# Interface mutations in a minibinder against a cupin protein

The binder covers a patch of β-strands and adjoining loops on a bacterial cupin type-2 domain-containing protein, a surface that mixes hydrophobic, polar and charged residues. All structures and binding effects described here are computed, and none has been measured.

Target sequence: MLPNWFVAREEKPEFWTEERCFITELMNTDASPETSLAVARVEAGVTTQLHRLEGICERYVVRKGEGIVEIDGVRQFLSVGDQAIIPPGAAQRIANTGSTDLEFYCVCTPRFVPESYVDLETGGVDA

Starting binder, 76 residues: QSAVSREAERVMDQILRVVEQLKEAERRVRELGSPEAARLAARLRVEHARLLSRMHQLKPLLIEEEARAASSSSSQ

In silico complex, binder last:
Amino acid sequence: MLPNWFVAREEKPEFWTEERCFITELMNTDASPETSLAVARVEAGVTTQLHRLEGICERYVVRKGEGIVEIDGVRQFLSVGDQAIIPPGAAQRIANTGSTDLEFYCVCTPRFVPESYVDLETGGVDA
Amino acid sequence: QSAVSREAERVMDQILRVVEQLKEAERRVRELGSPEAARLAARLRVEHARLLSRMHQLKPLLIEEEARAASSSSSQ
Repeated sequence: MLPNWFVAREEKPEFWTEERCFITELMNTDASPETSLAVARVEAGVTTQLHRLEGICERYVVRKGEGIVEIDGVRQFLSVGDQAIIPPGAAQRIANTGSTDLEFYCVCTPRFVPESYVDLETGGVDA
Repeated sequence: QSAVSREAERVMDQILRVVEQLKEAERRVRELGSPEAARLAARLRVEHARLLSRMHQLKPLLIEEEARAASSSSSQ
């Protein structure tokens, strides 16, 4: 019997990232390498940092608000309940185009590791 | 690119522009107490809501077009 079947939302701290959003990691451990789950919170009018994840497929599931996601230059409007499925290595960012917080679940397969994250904004990307 | 797709791109551009304009107008209200900025912010909120509503109308049409395109591009 696994004693860690239950995770309370209130026990997970929220932290700010250089991606320009707040992250709560709900589940991301070595014991579960196949998947991680987080919540991202983007403040009104903010666009997250353009980046890509090496070797990780990321799914956004919008829980509050609305936004415009961009995946390899292709844009789409997302509102509550909508999903974006971001293939490994695809450039991604999301703009909070609403007037309140945009919140979405982030499901990564396999689990997110910081080493997968490649910043595409400050690395001197030329046209 | 379809007419629906072109319209959606235009609406998204407009939303992003209005969001930036509204941020600036609201900043001026907070920092300067500008009645002019307050009136502009009110107009921009109405325009913002109209654009979001338009995007919600376009969204199912875009989804249907993408589904048709994906089915049509199945080959061989």

On the binder's first helix, Glu9 and Asp13 pair with target Arg75, Met12 and Leu16 cover target Ile68, and Ile15, Val19 and Lys23 meet the target loops carrying Gly45 and Thr97. On the second helix, His48, Leu52, Met55, His56 and Lys59 run from target Gly98 past Glu66 and Phe77 to Asp82. Each design mutates the parent, the best binder up to that point.

## Met55 to Phe

Changing Met55 to Phe is predicted to weaken binding. Both side chains rest against target Phe77, so the ring gains no new partner, while binder Lys23 loses its hold on target Gly45. The rigid ring may shift how the binder sits. The starting design remains the parent.

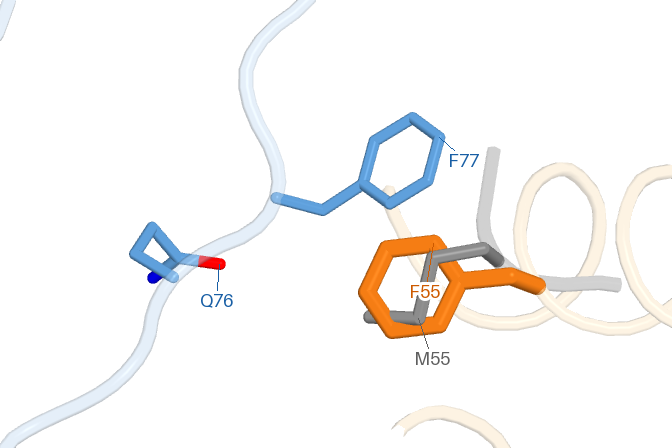
Met55 to Phe beside target Gln76 and Phe77, with the old side chain gray, the new one orange and target residues blue. Dashes in these pictures mark polar contacts in a single prediction; a bond that most other predictions lack is treated as absent in the text.

## Leu16 to Phe and Val19 to Glu

Together, Leu16 to Phe and Val19 to Glu are expected to reduce affinity sharply. In the parent, Leu16 covers target Ile68, and Val19 meets target Gly45 and Thr97. The mutant cannot be placed reliably, so added bulk and a partly buried charge are only possible causes.

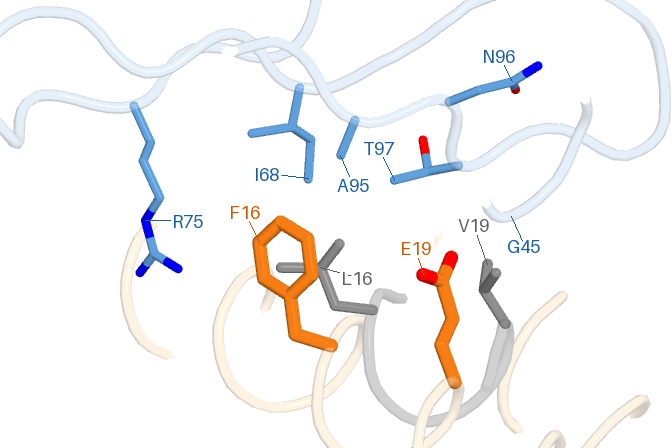
Leu16 to Phe and Val19 to Glu, with target Gly45, Ile68, Ala95 and Thr97.

## Met12 to Val

Predicted binding weakens with Met12 to Val. Methionine stretches across target Ile68, Arg75 and Gln76, a span that a short, branched valine probably cannot cover. The new complex is too uncertain to confirm this.

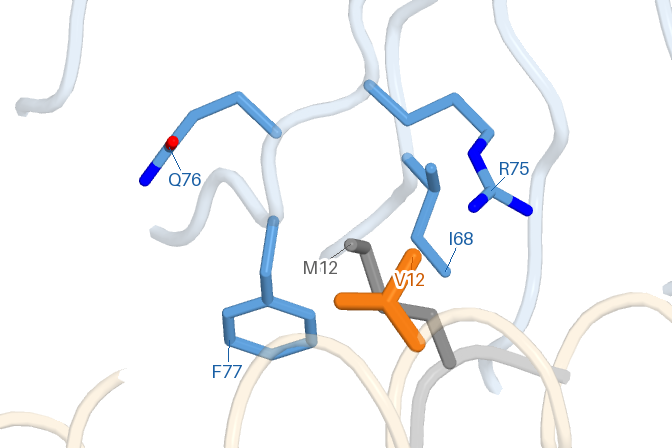
Met12 to Val near target Ile68, Arg75, Gln76 and Phe77.

## Ile15 to Leu

Ile15 to Leu is predicted to strengthen binding. Leucine only grazes target Thr97, which isoleucine contacts fully, but binder Leu16 now reaches that threonine. The benefit may come from this adjustment or from leucine's greater preference for helices. This design becomes the parent.

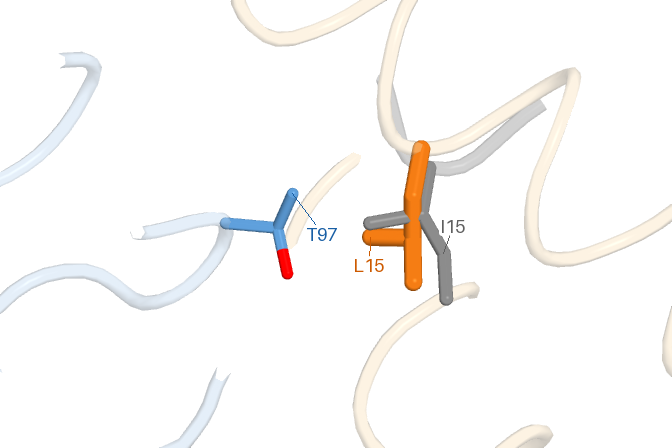
Ile15 to Leu beside target Thr97.

## Leu16 to Tyr and Leu52 to Phe

Combining Leu16 to Tyr with Leu52 to Phe is predicted to weaken binding greatly. Tyr16 keeps target Ile68 but exchanges Thr97 for Arg75 and Ala95, while Phe52 retains leucine's partners, target Glu66 and Gly98. Binder Lys59 gains target Phe77, and binder His48 loses target Ser99. The rings may crowd the interface, though their effects cannot be separated.

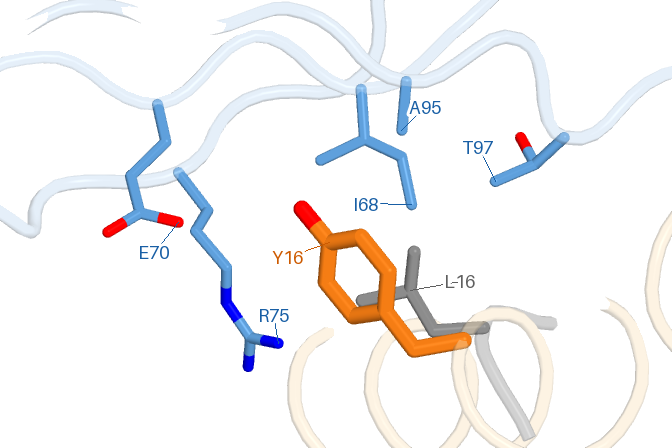
Leu16 to Tyr among target Ile68, Glu70, Arg75, Ala95 and Thr97.

## His56 to Leu

His56 to Leu is expected to reduce affinity. Leucine preserves the contact with target Phe77 but cannot make histidine's hydrogen bond to target Glu66. Leaving that carboxylate without this partner is the likely cost.

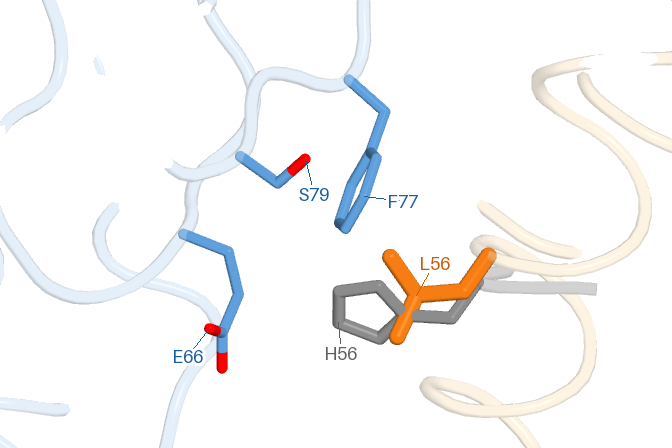
His56 to Leu with target Glu66, Phe77 and Ser79.

## Glu9 to Gln

Glu9 to Gln leaves predicted binding essentially unchanged. The salt bridge to target Arg75 gives way to a hydrogen bond with its backbone. Binder Leu15, Leu16 and Lys59 gain target Ile68, Arg75 and Phe77, respectively, while binder His48 loses target Ser99. The charge appears dispensable, but with no advantage to the mutation, the parent keeps Glu9.

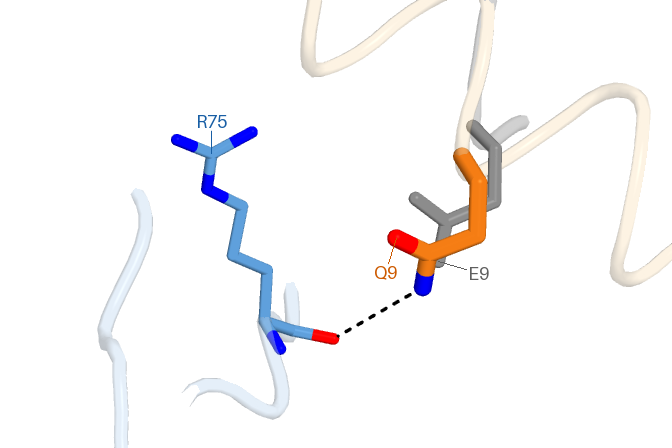
Glu9 to Gln beside target Arg75.

## Lys23 to Val and His48 to Arg

The design carrying Lys23 to Val and His48 to Arg is expected to enhance affinity. Val23 still touches target Gly45, without lysine's backbone hydrogen bond. Arg48 lies along target Gly98 and Ser99 as histidine does, but bonds to the backbone of Gly98 instead of Thr97. Binder Leu15 takes over from Leu16 against target Thr97, and binder Leu52 gains target Phe77. Arginine's long, hydrogen-donating side chain plausibly suits this loop, although this design alone cannot divide the credit. Both mutations enter the parent.

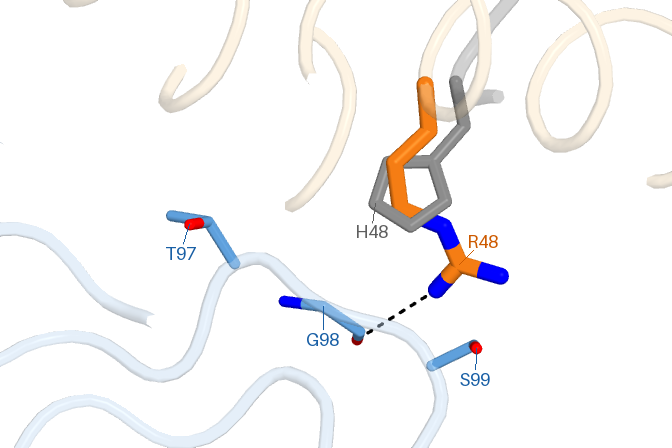
His48 to Arg along target Thr97, Gly98 and Ser99.

## Val19 to Met and Met55 to Tyr

With Val19 to Met and Met55 to Tyr, binding is predicted to weaken markedly. Met19 adds target Ala95 to Gly45 and Thr97, and Tyr55 stays on target Phe77. That phenylalanine gains binder Leu15 but loses binder His56. Both replacements are larger and may disturb the fit of the helices despite the added contacts.

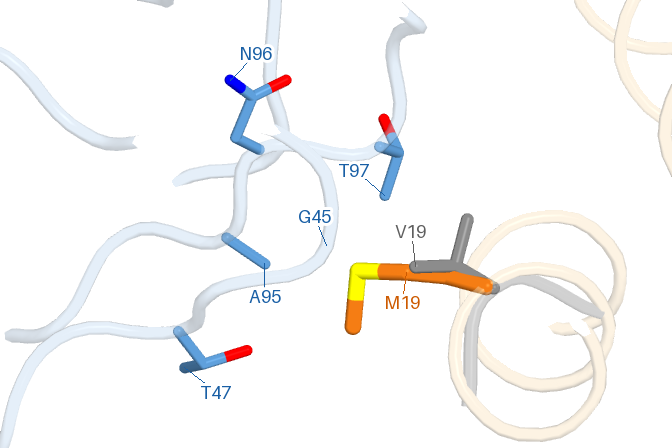
Val19 to Met near target Gly45, Thr47, Ala95, Asn96 and Thr97.

## Arg48 to Met and Leu52 to Phe

Pairing Arg48 to Met with Leu52 to Phe is expected to reduce affinity substantially. Met48 touches target Gly98 but loses the backbone hydrogen bond and the contact with target Ser99. Phe52 keeps target Glu66, Phe77 and Thr97. Binder Leu15 and Leu16 gain contacts, but Val23 leaves target Gly45 and His56 leaves target Phe77. Lost polarity at 48, added bulk at 52 or both could be responsible.

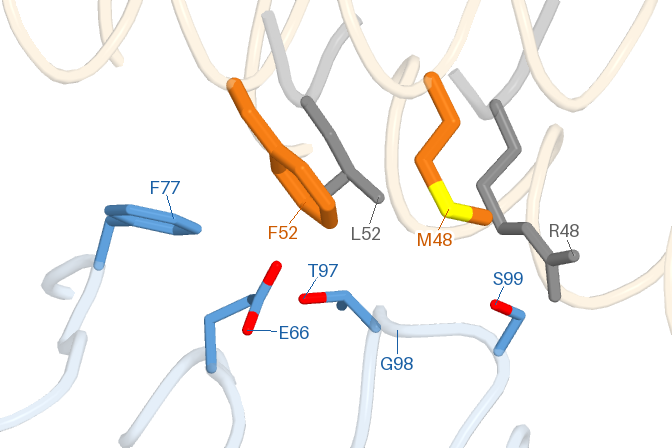
Arg48 to Met and Leu52 to Phe, with target Glu66, Phe77 and Thr97 through Ser99.

## Met12 to Gly and Lys59 to Leu

Met12 to Gly and Lys59 to Leu together are predicted to weaken binding severely. The parent's Met12 spans target Ile68 and Arg75 through Phe77, while Lys59 forms a hydrogen bond to target Ser79 and a salt bridge to target Asp82. No dependable arrangement emerges for the mutant, but glycine has no side chain to bury, and leucine can make neither polar interaction.

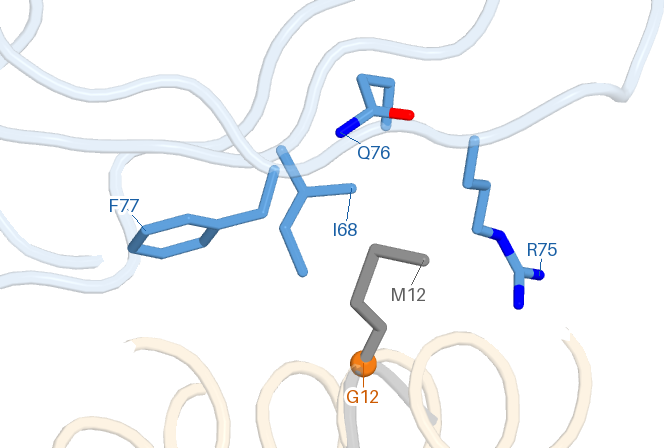
Met12 to Gly opposite target Ile68, Arg75, Gln76 and Phe77.

## Arg48 to His

Reverting Arg48 to His is expected to reduce affinity. Contact with target Gly98 and Ser99 persists, while the hydrogen bond returns from the backbone of Gly98 to that of Thr97. Because binder Val23 stays, this comparison isolates position 48 and supports a contribution from arginine to the earlier gain.

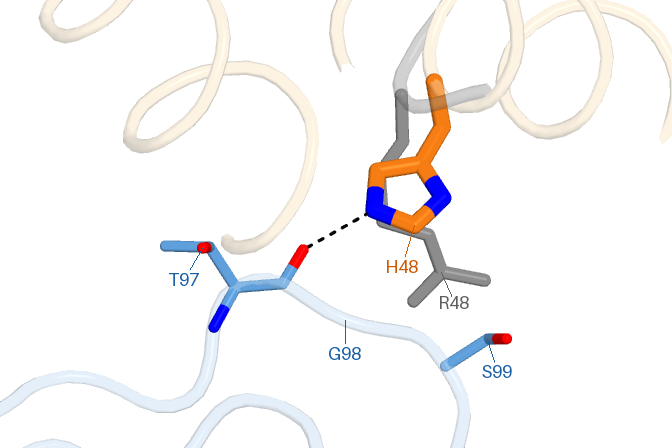
Arg48 to His beside target Thr97, Gly98 and Ser99.

## Leu52 to Met

Leu52 to Met has no appreciable effect on expected affinity. Methionine meets target Glu66, Phe77 and Thr97 just as leucine does, consistent with their similar size and hydrophobicity. The parent is retained.

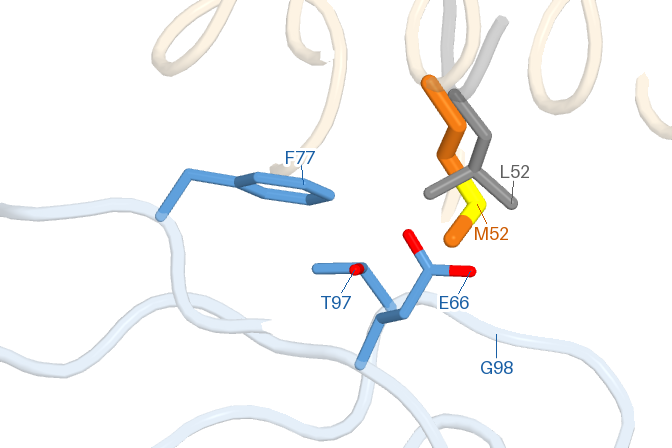
Leu52 to Met among target Glu66, Phe77, Thr97 and Gly98.

## Met12 to Ser

Changing Met12 to Ser is predicted to weaken binding. Broad contact with target Ile68, Arg75, Gln76 and Phe77 shrinks to a brush against Ile68, and binder Leu52 also loses target Phe77. As with valine, the result suggests that this site needs a long hydrophobic side chain.

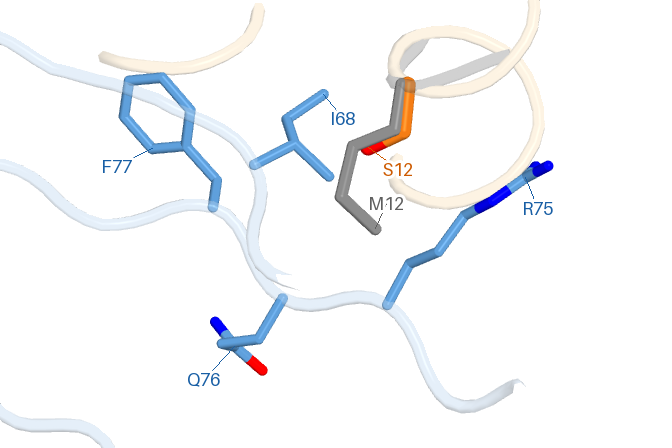
Met12 to Ser facing target Ile68, Arg75, Gln76 and Phe77.

## Asp13 to Tyr and Arg48 to Asn

Introducing Asp13 to Tyr and Arg48 to Asn is expected to reduce affinity greatly. Tyrosine cannot keep aspartate's salt bridge to target Arg75, and asparagine may be too short to follow arginine along target Gly98 and Ser99. The binder's placement is uncertain, so neither explanation can be checked.

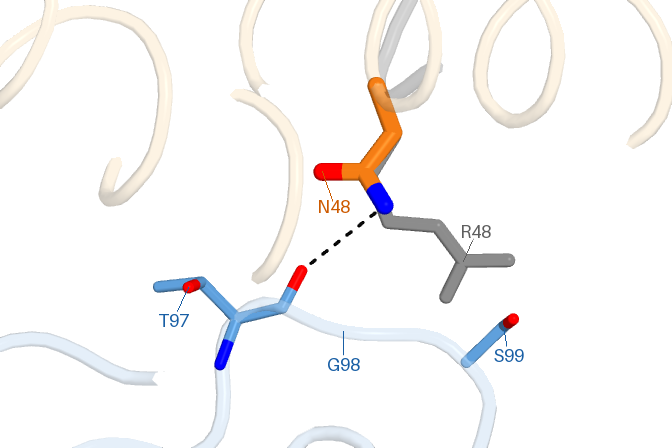
Arg48 to Asn near target Thr97, Gly98 and Ser99.

## Asp13 to Asn

With Asp13 to Asn, predicted binding stays about the same. A hydrogen bond replaces the salt bridge to target Arg75, and binder Leu52 loses target Phe77. A neutral polar partner for the arginine seems sufficient here, at least with binder Glu9 present. The parent keeps Asp13.

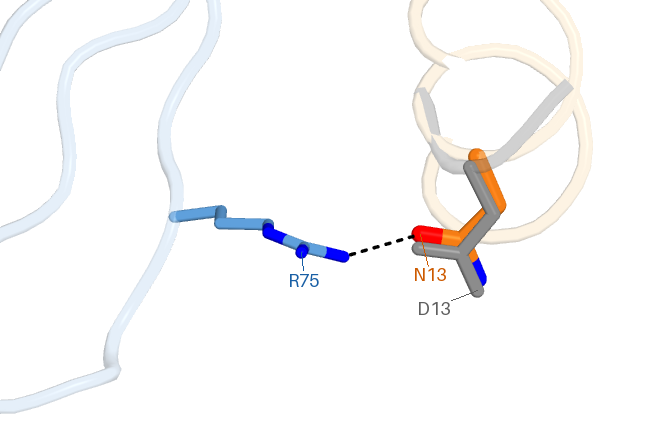
Asp13 to Asn beside target Arg75.

## Leu52 to Ser

Leu52 to Ser is expected to enhance affinity. Serine gives up leucine's contacts with target Glu66, Phe77 and Thr97 in exchange for a hydrogen bond to Glu66. Binder Arg48 also loses its bond to the target Gly98 backbone. A small hydroxyl group probably suits the carboxylate better than a hydrocarbon that screens it from water, enough to outweigh these losses. This design is the new parent.

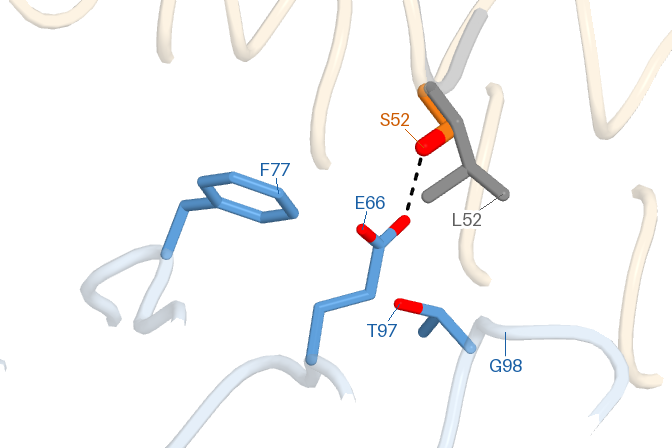
Leu52 to Ser with target Glu66, Phe77, Thr97 and Gly98.

## Leu16 to Phe

On its own, Leu16 to Phe is predicted to weaken binding. The ring lies against target Arg75 and Ala95 and abandons leucine's partner, target Ile68. It may be too large for that hydrophobic seat, a reading consistent with both earlier designs that place an aromatic residue here.

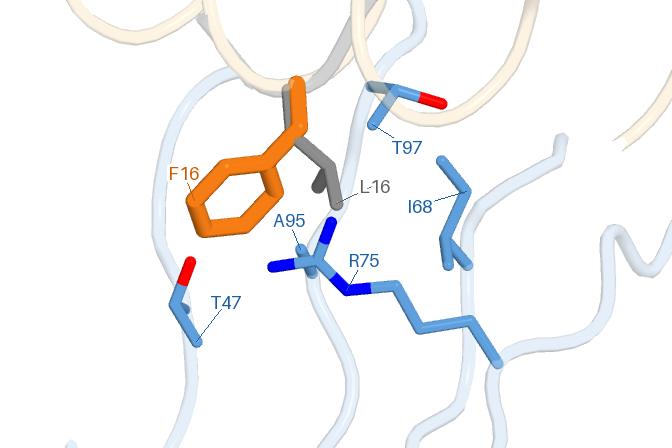
Leu16 to Phe among target Thr47, Ile68, Arg75, Ala95 and Thr97.

## His56 to Glu and Lys59 to Asn

His56 to Glu combined with Lys59 to Asn is expected to reduce affinity steeply. Where histidine bonds to target Glu66 and touches Phe77, Glu56 brings a like charge close to Glu66. Asn59 touches target Phe77 but loses lysine's links to target Ser79 and Asp82. Repulsion and the missing salt bridge may both contribute, and neither mutation is kept.

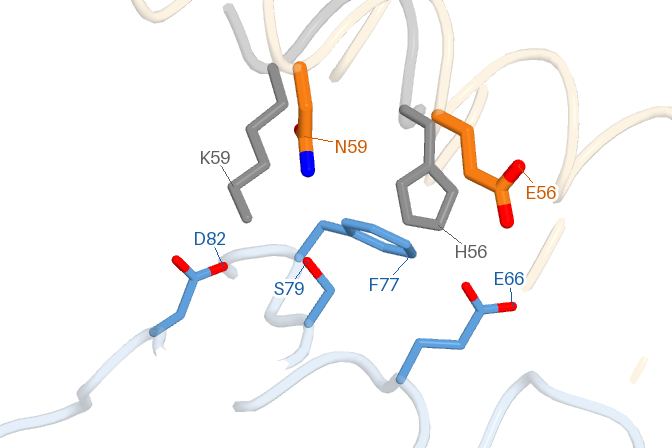
His56 to Glu and Lys59 to Asn, with target Glu66, Phe77, Ser79 and Asp82.

## Ile15 to Leu, Lys23 to Val, His48 to Arg and Leu52 to Ser

The best design overall carries Ile15 to Leu, Lys23 to Val, His48 to Arg and Leu52 to Ser. It is predicted to bind far more strongly than the starting binder, and its interface is modelled with confidence.

Final binder: QSAVSREAERVMDQLLRVVEQLVEAERRVRELGSPEAARLAARLRVERARLSSRMHQLKPLLIEEEARAASSSSSQ

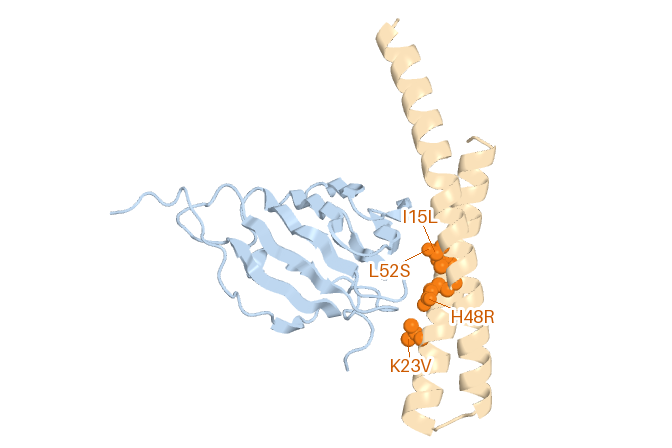
The final complex, with the target pale blue, the binder pale orange and the side chains that differ from the start as orange spheres.

## What the target wants from a binder

On the first helix, the predictions favor non-aromatic hydrophobic side chains: a long Met12 across target Ile68, Arg75 and Gln76, Leu15 against target Ile68 and Thr97, and Leu16 on target Ile68. Val19 and Val23 cover target Gly45, although neither position is tested alone. Binder positions 9 and 13, near target Arg75, each accept an acid or its amide when changed singly.

On the second helix, they favor polar side chains matched to the target: Arg48 along target Gly98 and Ser99, Ser52 and His56 hydrogen bonding to target Glu66, and a flexible Met55 on target Phe77. Lys59 links to target Ser79 and Asp82 and appears worth keeping, though it is only changed in pairs.

The predictions disfavor shortening binder residue 12, placing phenylalanine at 16 or 55, and removing the hydrogen bond at 56. Paired mutations also caution, less directly, against a ring at 52, a larger or charged residue at 19, and an acid facing target Glu66. Across this surface, matching size and polarity does more for predicted affinity than adding bulk.